Side-chain changes in a nanobody directed at mouse Bspry

Target, mouse B box and SPRY domain-containing protein (Bspry): SPLLTQLWAASVLGSLSGVEEVLIDERTVSPLLHLSEDRRTLTFIAKKSKVCSDEPERFDHWPNALAATAFQTGLHAWIVNVKHSCAYKVGVASDQLPRKGSGNDCRLGHNAFSWVFSRYDQEFCFSHNGYHEPLPLLRCPAQLGMLLDLQAGELVFYEPASGTVLHIHRASFPQVLFPVFAVADQLISIVRGPLAT

Starting nanobody: EVQLVESGGGVVQPGGSLRLSCAASGFTFSSYAMYWYRQAAGIERELIASIYSGGSTNYVDSVKGRFTISRDNSENTMYLQMNSLRAEDTGLYYCASRDIYKGWTTEYDFDYWGQGTLVTVSS

Co-folded model of the target and the binder:
């Protein structure tokens, strides 16, 4: 039940000593993005970089990137600092997500291979398979936490500072999921856990 | 035809102020996100400020607190108020527009650019 999941997520978040170390896979990074040396920060550069190699895994149109680590079982959590961007998407994607072209198959939230929380301006949505569920948030989160429970088939978006659950999505997820990111204004950064030094 | 025309650039002493304007035509201004970029010699263009149709604004850290982006939809004009100018603010300032209708929910996404207006901060 959604209420039970919310209570469980709050309990798990209170007991977690840290979140997973998620790093971005440089080979996937769109030429519209610059990836920091520590592989945690994606900065939108608005003009395709000429230094990006032509990798099969690289998104070539949408400003997307995937994490290097895939999840297949279990419970996983990661946090993204989103306070500097008014235009982003964060969530999970299947390994089957196409990388090339301007079509909806590569556009996060517009296909069966991606599940994302998105912001544009003052609008927030959860999107999957072309369905866009508006999220009437009272304020813009500075950080966005994701909790993926592959056994229960749940993806939870939460605000780490308050523990507030922003959205829960239940699905039969494919076997392999990657954290996925898009940014079209300024930057977003994957946050190290509170116990990481 | 879409046109973006910057004005208001000039020479100013460190600590001074300038107000840049970007006059837009050829599209429904109120529905577009608008941007200021700058380009210093030998450096790629950088996004320094953005203003969305719903009023959200964003700034790169180096100008935050010193620069203010605004828009007047009745005049189809975007502005950049630049205070406490520094030598490193010297460069060509470009306005740009993007039709990101309903953000990420449409296929439509393209950029238009102005010609640039020069800002020189000299001591």
């Amino acid at each position: 039940s959604p209420l039970l999941t919310q209570l469980w997520a709050a309990s798990v978040l209170g007991s977690l000593s840290g979140v997973e170390e998620v790093l971005i896979d440089e080979r996937t990074v769109s030429p519209l993005l610059h990836l920091s040396e520590d592989r945690r920060t994606l900065t939108f550069i608005a003009k395709k970089s000429k230094v990006c190699s032509d990798e099969p895994e690289r998104f070539d149109h949408w400003p997307n990137a995937l994490a290097a680590t895939a999840f297949q079982t279990g419970l996983h959590a990661w946090i993204v600092n989103v306070k500097h961007s008014c235009a982003y998407k964060v969530g999970v994607a299947s390994d089957q997500l196409p990388r090339k072209g301007s079509g909806n198959d590569c556009r996060l939230g517009h296909n069966a291979f991606s599940w994302v929380f998105s912001r544009y301006d003052q609008e927030f949505c959860f999107s999957h398979n072309g369905y866009h569920e508006p999220l009437p948030l009272l304020r813009c989160p500075a950080q966005l936490g994701m909790l993926l429970d592959l056994q229960a088939g749940e993806l939870v978006f939460y605000e780490p500072a308050s523990g507030t659950v922003l959205h829960i999505h239940r699905a039969s997820f494919p076997q392999v999921l990657f954290p996925v990111f898009a940014v079209a204004d300024q930057l977003i950064s994957i946050v190290r856990g509170p116990l990481a030094t | 035809e879409v046109q973006l025309v910057e004005s208001g650039g000039g020479v100013v002493q460190p600590g001074g102020s300038l107000r840049l304007s970007c006059a837009a035509s050829g599209f429904t201004f109120s529905s577009y996100a608008m941007y200021w970029y700058r380009q210093a010699a030998g450096i790629e263009r950088e996004l320094i400020a953005s203003i969305y149709s719903g009023g959200s604004t964003n700034y790169v850290d180096s100008v935050k607190g010193r620069f203010t982006i605004s828009r007047d939809n009745s005049e189809n004009t975007m502005y950049l108020q630049m205070n406490s100018l520094r030598a490193e603010d010297t460069g060509l300032y470009y306005c740009a527009s993007r039709d990101i209708y309903k953000g990420w929910t449409t296929e439509y996404d393209f950029d238009y650019w102005g010609q640039g207006t020069l800002v020189t901060v000299s001591s």

The site comprised target strands and their adjoining loops. Initially, the binder's CDR2 lay against target Cys86, Asp121 and Asp185, while Trp104 of its CDR3 occupied a pocket formed by target Pro63, Ala87, Tyr88, Lys89, Tyr120 and Ala184, near Arg107. Residues are numbered sequentially along each chain, not by an antibody scheme. All structures and shifts in binding were computed, and none was checked by measurement.

1. Ile100Met with Lys102Glu seemed to leave predicted affinity intact. Binder Met100 rested on target Tyr120 as isoleucine had, and binder Glu102 formed a salt bridge with target Arg107. The new charge pair brought no evident benefit, and the starting design remained the running best.

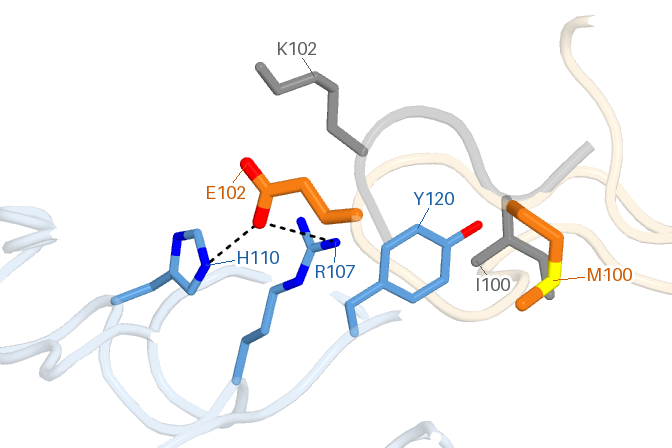
Lys102Glu and Ile100Met (old side chains gray, new orange) with target Arg107, His110 and Tyr120 (blue). In every panel, a dashed line is a polar contact in that particular model; some don't hold up in repeat predictions, and the text doesn't count them.

2. Relative to the running best, Lys102Glu, Thr106Leu and Phe110Tyr gave a binder predicted to be equivalent, and were not kept. Binder Glu102 again paired with target Arg107, but position 106 lost its backbone hydrogen bond to that residue, possibly offsetting the gain. Neither ring at binder position 110 engaged the target consistently.

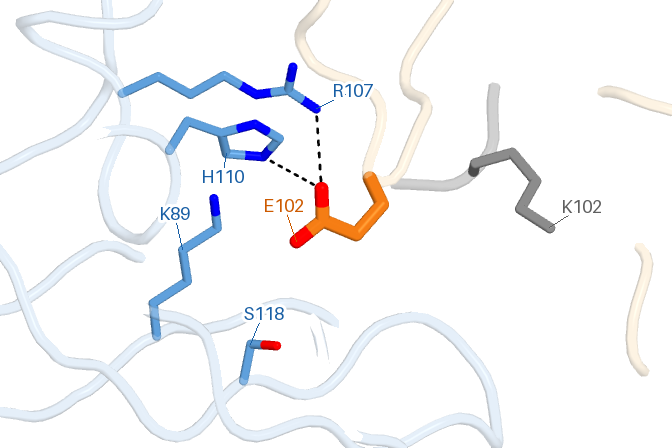
Lys102Glu with target Lys89, Arg107, His110 and Ser118.

3. What Thr105Asp did was boost predicted binding greatly, making this candidate the running best. Like threonine, the aspartate only grazed target Arg107 and His110, so its direct contacts did not explain the gain. Attraction to this basic region may have helped CDR3 resettle. Elsewhere, binder Leu47 gained a backbone hydrogen bond to target Gln186, and binder Ile100 met target Phe44.

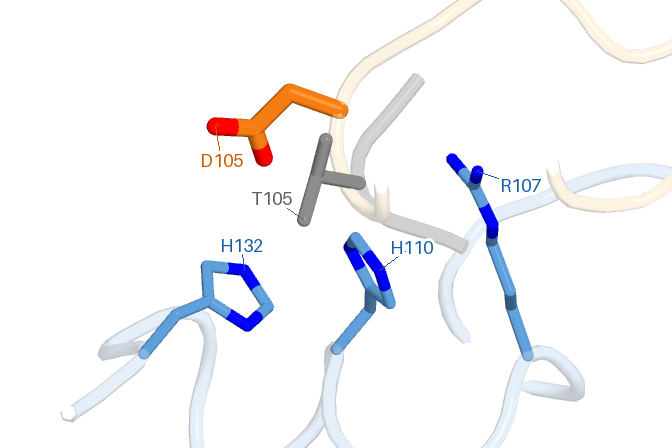
Thr105Asp with target Arg107, His110 and His132.

4. Lys102Glu, Asp105Ser and Thr106Leu seemed to diminish predicted affinity, although with some doubt, and were dropped. Binder Glu102 bridged to target Arg107, but binder positions 105 and 106 lost hold of the target. A carboxylate at 102 apparently could not cover both losses.

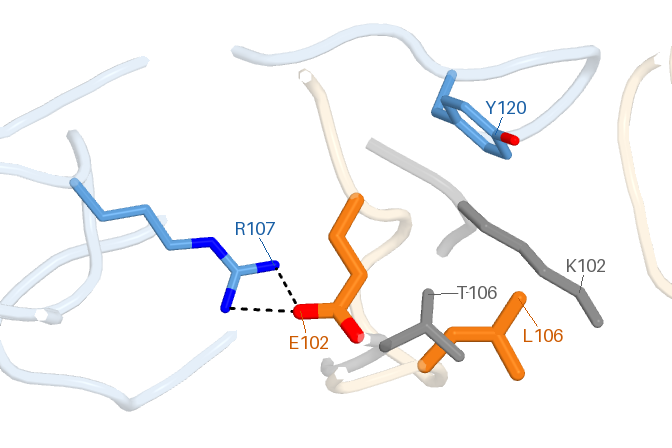
Thr106Leu and Lys102Glu with target Arg107 and Tyr120.

5. Relative to the running best, Arg98Tyr, Lys102Glu and Asp105Thr gave an equivalent binder in the model, and were not adopted. Binder Arg98 had lain against target Phe44 and Ala46, bonding to the latter's backbone, whereas tyrosine merely brushed Phe44. Binder Glu102 paired with target Arg107 and binder Thr105 met target Trp62, perhaps compensating. Asp105 was thus replaceable in this combination.

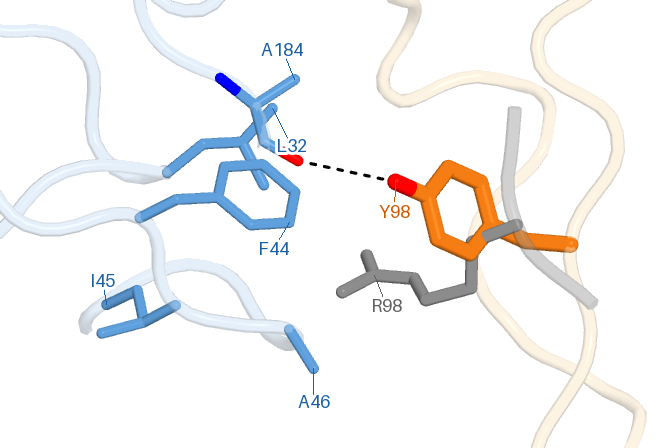
Arg98Tyr with target Leu32, Phe44, Ile45, Ala46 and Ala184.

6. The net effect of Tyr101Pro and Thr106Leu was to leave predicted binding as it was, and neither was retained. In the running best, binder Tyr101 had come to occupy the pocket, against target Pro63, Lys89, Tyr120, Ala182 and Ala184. Proline gave up these contacts. In possible compensation, binder Leu106 reached target Ala87 and binder Asp105 formed a salt bridge with target Lys89.

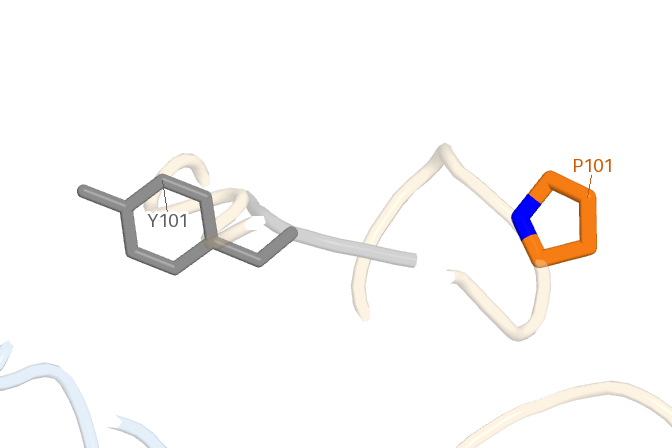
Tyr101Pro, with no target residue near enough to be drawn.

7. Tyr101Pro, Lys102Glu and Asp105Thr diminished predicted affinity and were discarded. Binder position 101 again left the pocket, and the pose shifted, bringing binder Trp104 against target Pro63, Val183 and Ala184. Binder Glu102 paired with target Arg107, and binder Thr105 bonded to target His61. These contacts apparently did not make up for losing the ring and the aspartate together.

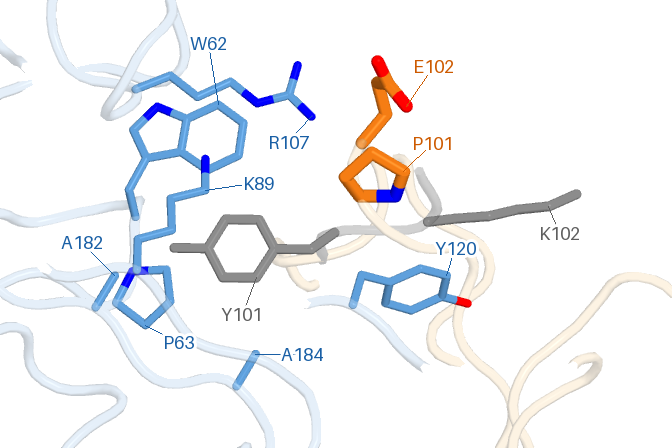
Tyr101Pro and Lys102Glu with target residues including Pro63, Lys89, Arg107 and Tyr120.

8. Relative to the running best, Tyr35His, Asp99Ile, Tyr101Ser, Lys102Ser and Thr106Phe gave a better predicted binder, and all five were carried forward. Binder Phe106 took over the pocket, meeting target Ala87, Tyr88, Lys89, Tyr120 and Ala184, while the smaller Ser101 touched only target Tyr120. At binder position 99, a hydrogen bond to target Tyr120 gave way to nonpolar contact with Tyr120 and Ala184. Binder Ser102 bonded to target Arg107, binder Asp105 paired with target Lys89, and binder His35 made no lasting contact. An aromatic anchor with polar neighbours plausibly suited the site, but no single change could be credited.

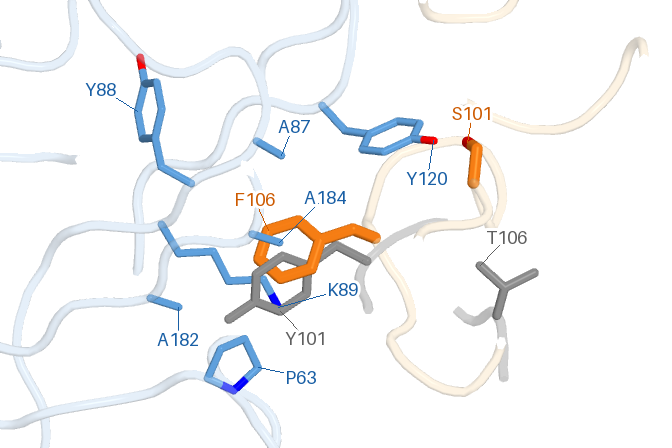
Thr106Phe and Tyr101Ser with target residues including Ala87, Tyr88, Lys89 and Tyr120.

9. What His35Tyr and Phe106Trp did was reduce predicted binding, so the running best stood. Binder Trp106 reached further, to target Pro63 and Ala182, and bonded to the backbone of Tyr88, while binder Tyr35 skimmed target Tyr120. However, binder positions 106, 56 and 98 lost hydrogen bonds to target Arg107, Asp121 and Ile45, respectively. The two larger rings together may have disturbed the binder's seating.

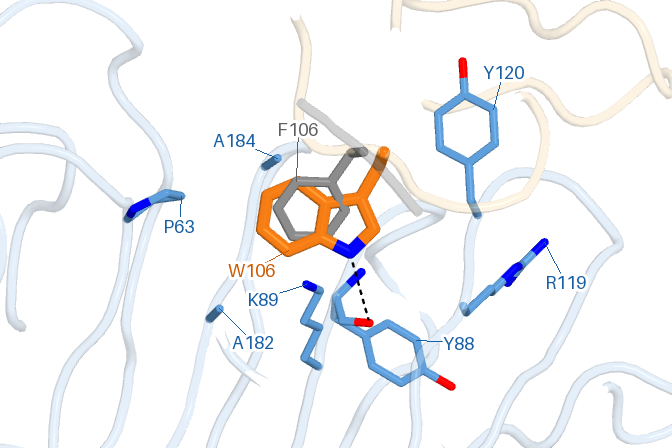
Phe106Trp with target residues including Pro63, Tyr88, Tyr120 and Ala182.

10. Ser101Leu lowered modelled affinity and was set aside. The serine had rested on target Tyr120, whereas leucine only grazed target Arg107, and binder Arg98 lost its bonds to the backbone of target Ile45 and Ala46. Since tyrosine had fitted here earlier, bulk probably became a liability only once binder Phe106 held the pocket.

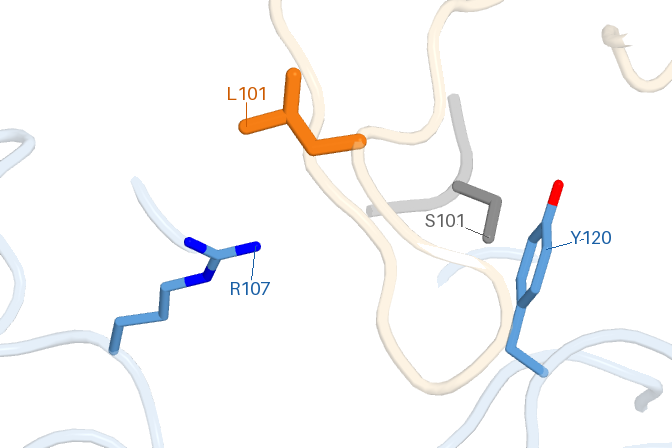
Ser101Leu with target Arg107 and Tyr120.

11. Relative to the running best, Trp104His gave a binder of equivalent computed affinity, and this candidate was not adopted. Binder Trp104 by now lay outside the pocket, on target His110, Cys125, Ser127 and His132. Histidine met target Cys125 and Pro134 and hydrogen-bonded to Glu123, suggesting that this peripheral surface accepted either ring.

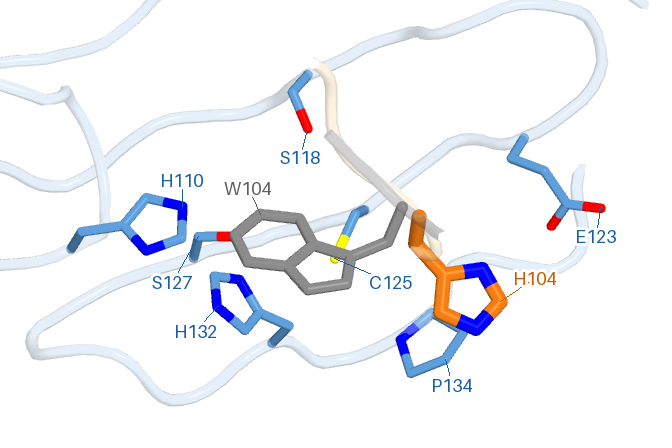
Trp104His with target residues including Glu123, Cys125, His132 and Pro134.

12. What Trp104His and Phe106Trp did together was boost predicted binding slightly, and both were kept. Binder His104 rested on target Pro134. Binder Trp106 filled the pocket and bonded to the backbones of target Tyr88 and Arg119, this time retaining its own backbone bond to target Arg107. Because Trp104His alone had been neutral, the indole probably supplied the gain, while candidate 9 suggested that its benefit depended on binder position 35, 104 or both.

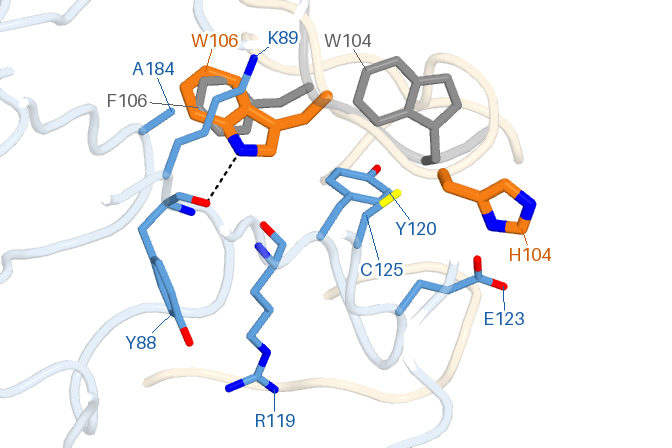
Phe106Trp and Trp104His with target residues including Tyr88, Arg119, Glu123 and Cys125.

13. Tyr52His weakened predicted affinity and was rejected. Histidine preserved contact with target Cys86, Tyr120, Asp121 and Asp185 but lost the hydrogen bond to Asp185, presumably because it lacked the reach of the phenolic hydroxyl. Binder Tyr37 and Arg45 also parted from target Ala46.

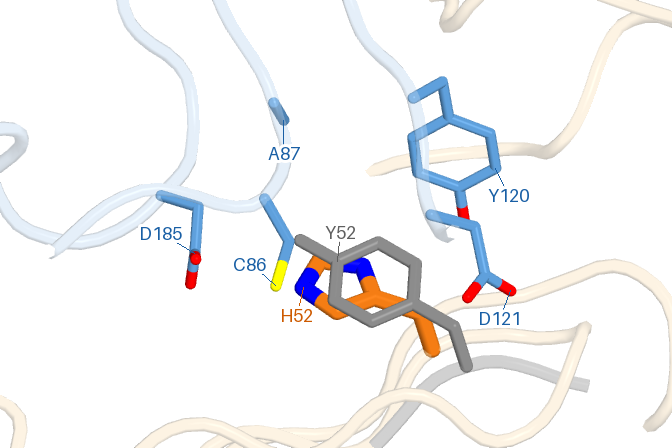
Tyr52His with target Cys86, Ala87, Tyr120, Asp121 and Asp185.

14. Relative to the running best, Tyr108Asn gave a poorer predicted binder and was not kept. The tyrosine had covered target Leu32 and Phe44, whereas asparagine turned to target His61 and Trp62, bonding to the His61 backbone. Binder Ser50 and Asn58 also lost bonds to target Asp185 and Gln186, respectively. A small polar side chain seemed a poor substitute on this hydrophobic patch.

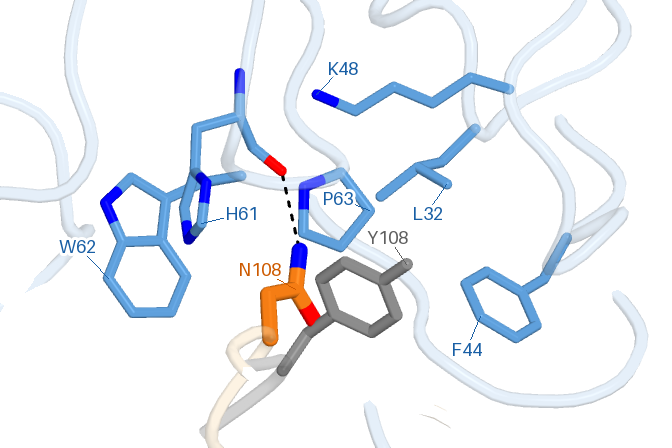
Tyr108Asn with target residues including Leu32, Phe44, His61 and Trp62.

The overall best was candidate 12, which carried Tyr35His, Asp99Ile, Tyr101Ser, Lys102Ser, Trp104His, Thr105Asp and Thr106Trp. Its interface was modelled with confidence, and it was predicted to bind far better than the starting design.

Final sequence: EVQLVESGGGVVQPGGSLRLSCAASGFTFSSYAMHWYRQAAGIERELIASIYSGGSTNYVDSVKGRFTISRDNSENTMYLQMNSLRAEDTGLYYCASRIISSGHDWEYDFDYWGQGTLVTVSS

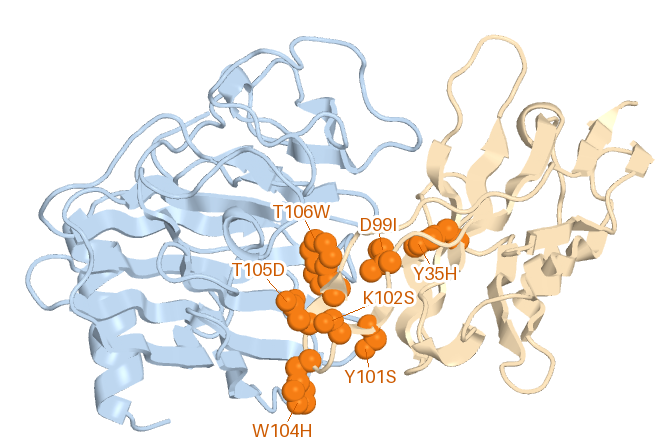
The final complex, with the target pale blue, the binder pale orange and side chains differing from the start as orange spheres.

The predictions favored a large aromatic residue at binder position 106, filling the pocket between target Tyr88, Lys89, Tyr120 and Ala184. Beside it they favored Asp105, the largest single gain, which ultimately paired with target Lys89 and Arg107. The binder also relied on Tyr52 for a hydrogen bond to target Asp185, and on Tyr108 to cover target Leu32 and Phe44. Nonpolar Ile99 and small, polar Ser102 were supported only as part of a group, and position 104 tolerated either ring tried. The predictions argued against shortening the tyrosines at 52 and 108, placing leucine at 101 beside a filled pocket, or introducing Tyr35 and Trp106 together. Glutamate at 102 consistently formed a salt bridge, yet no candidate carrying it improved predicted binding.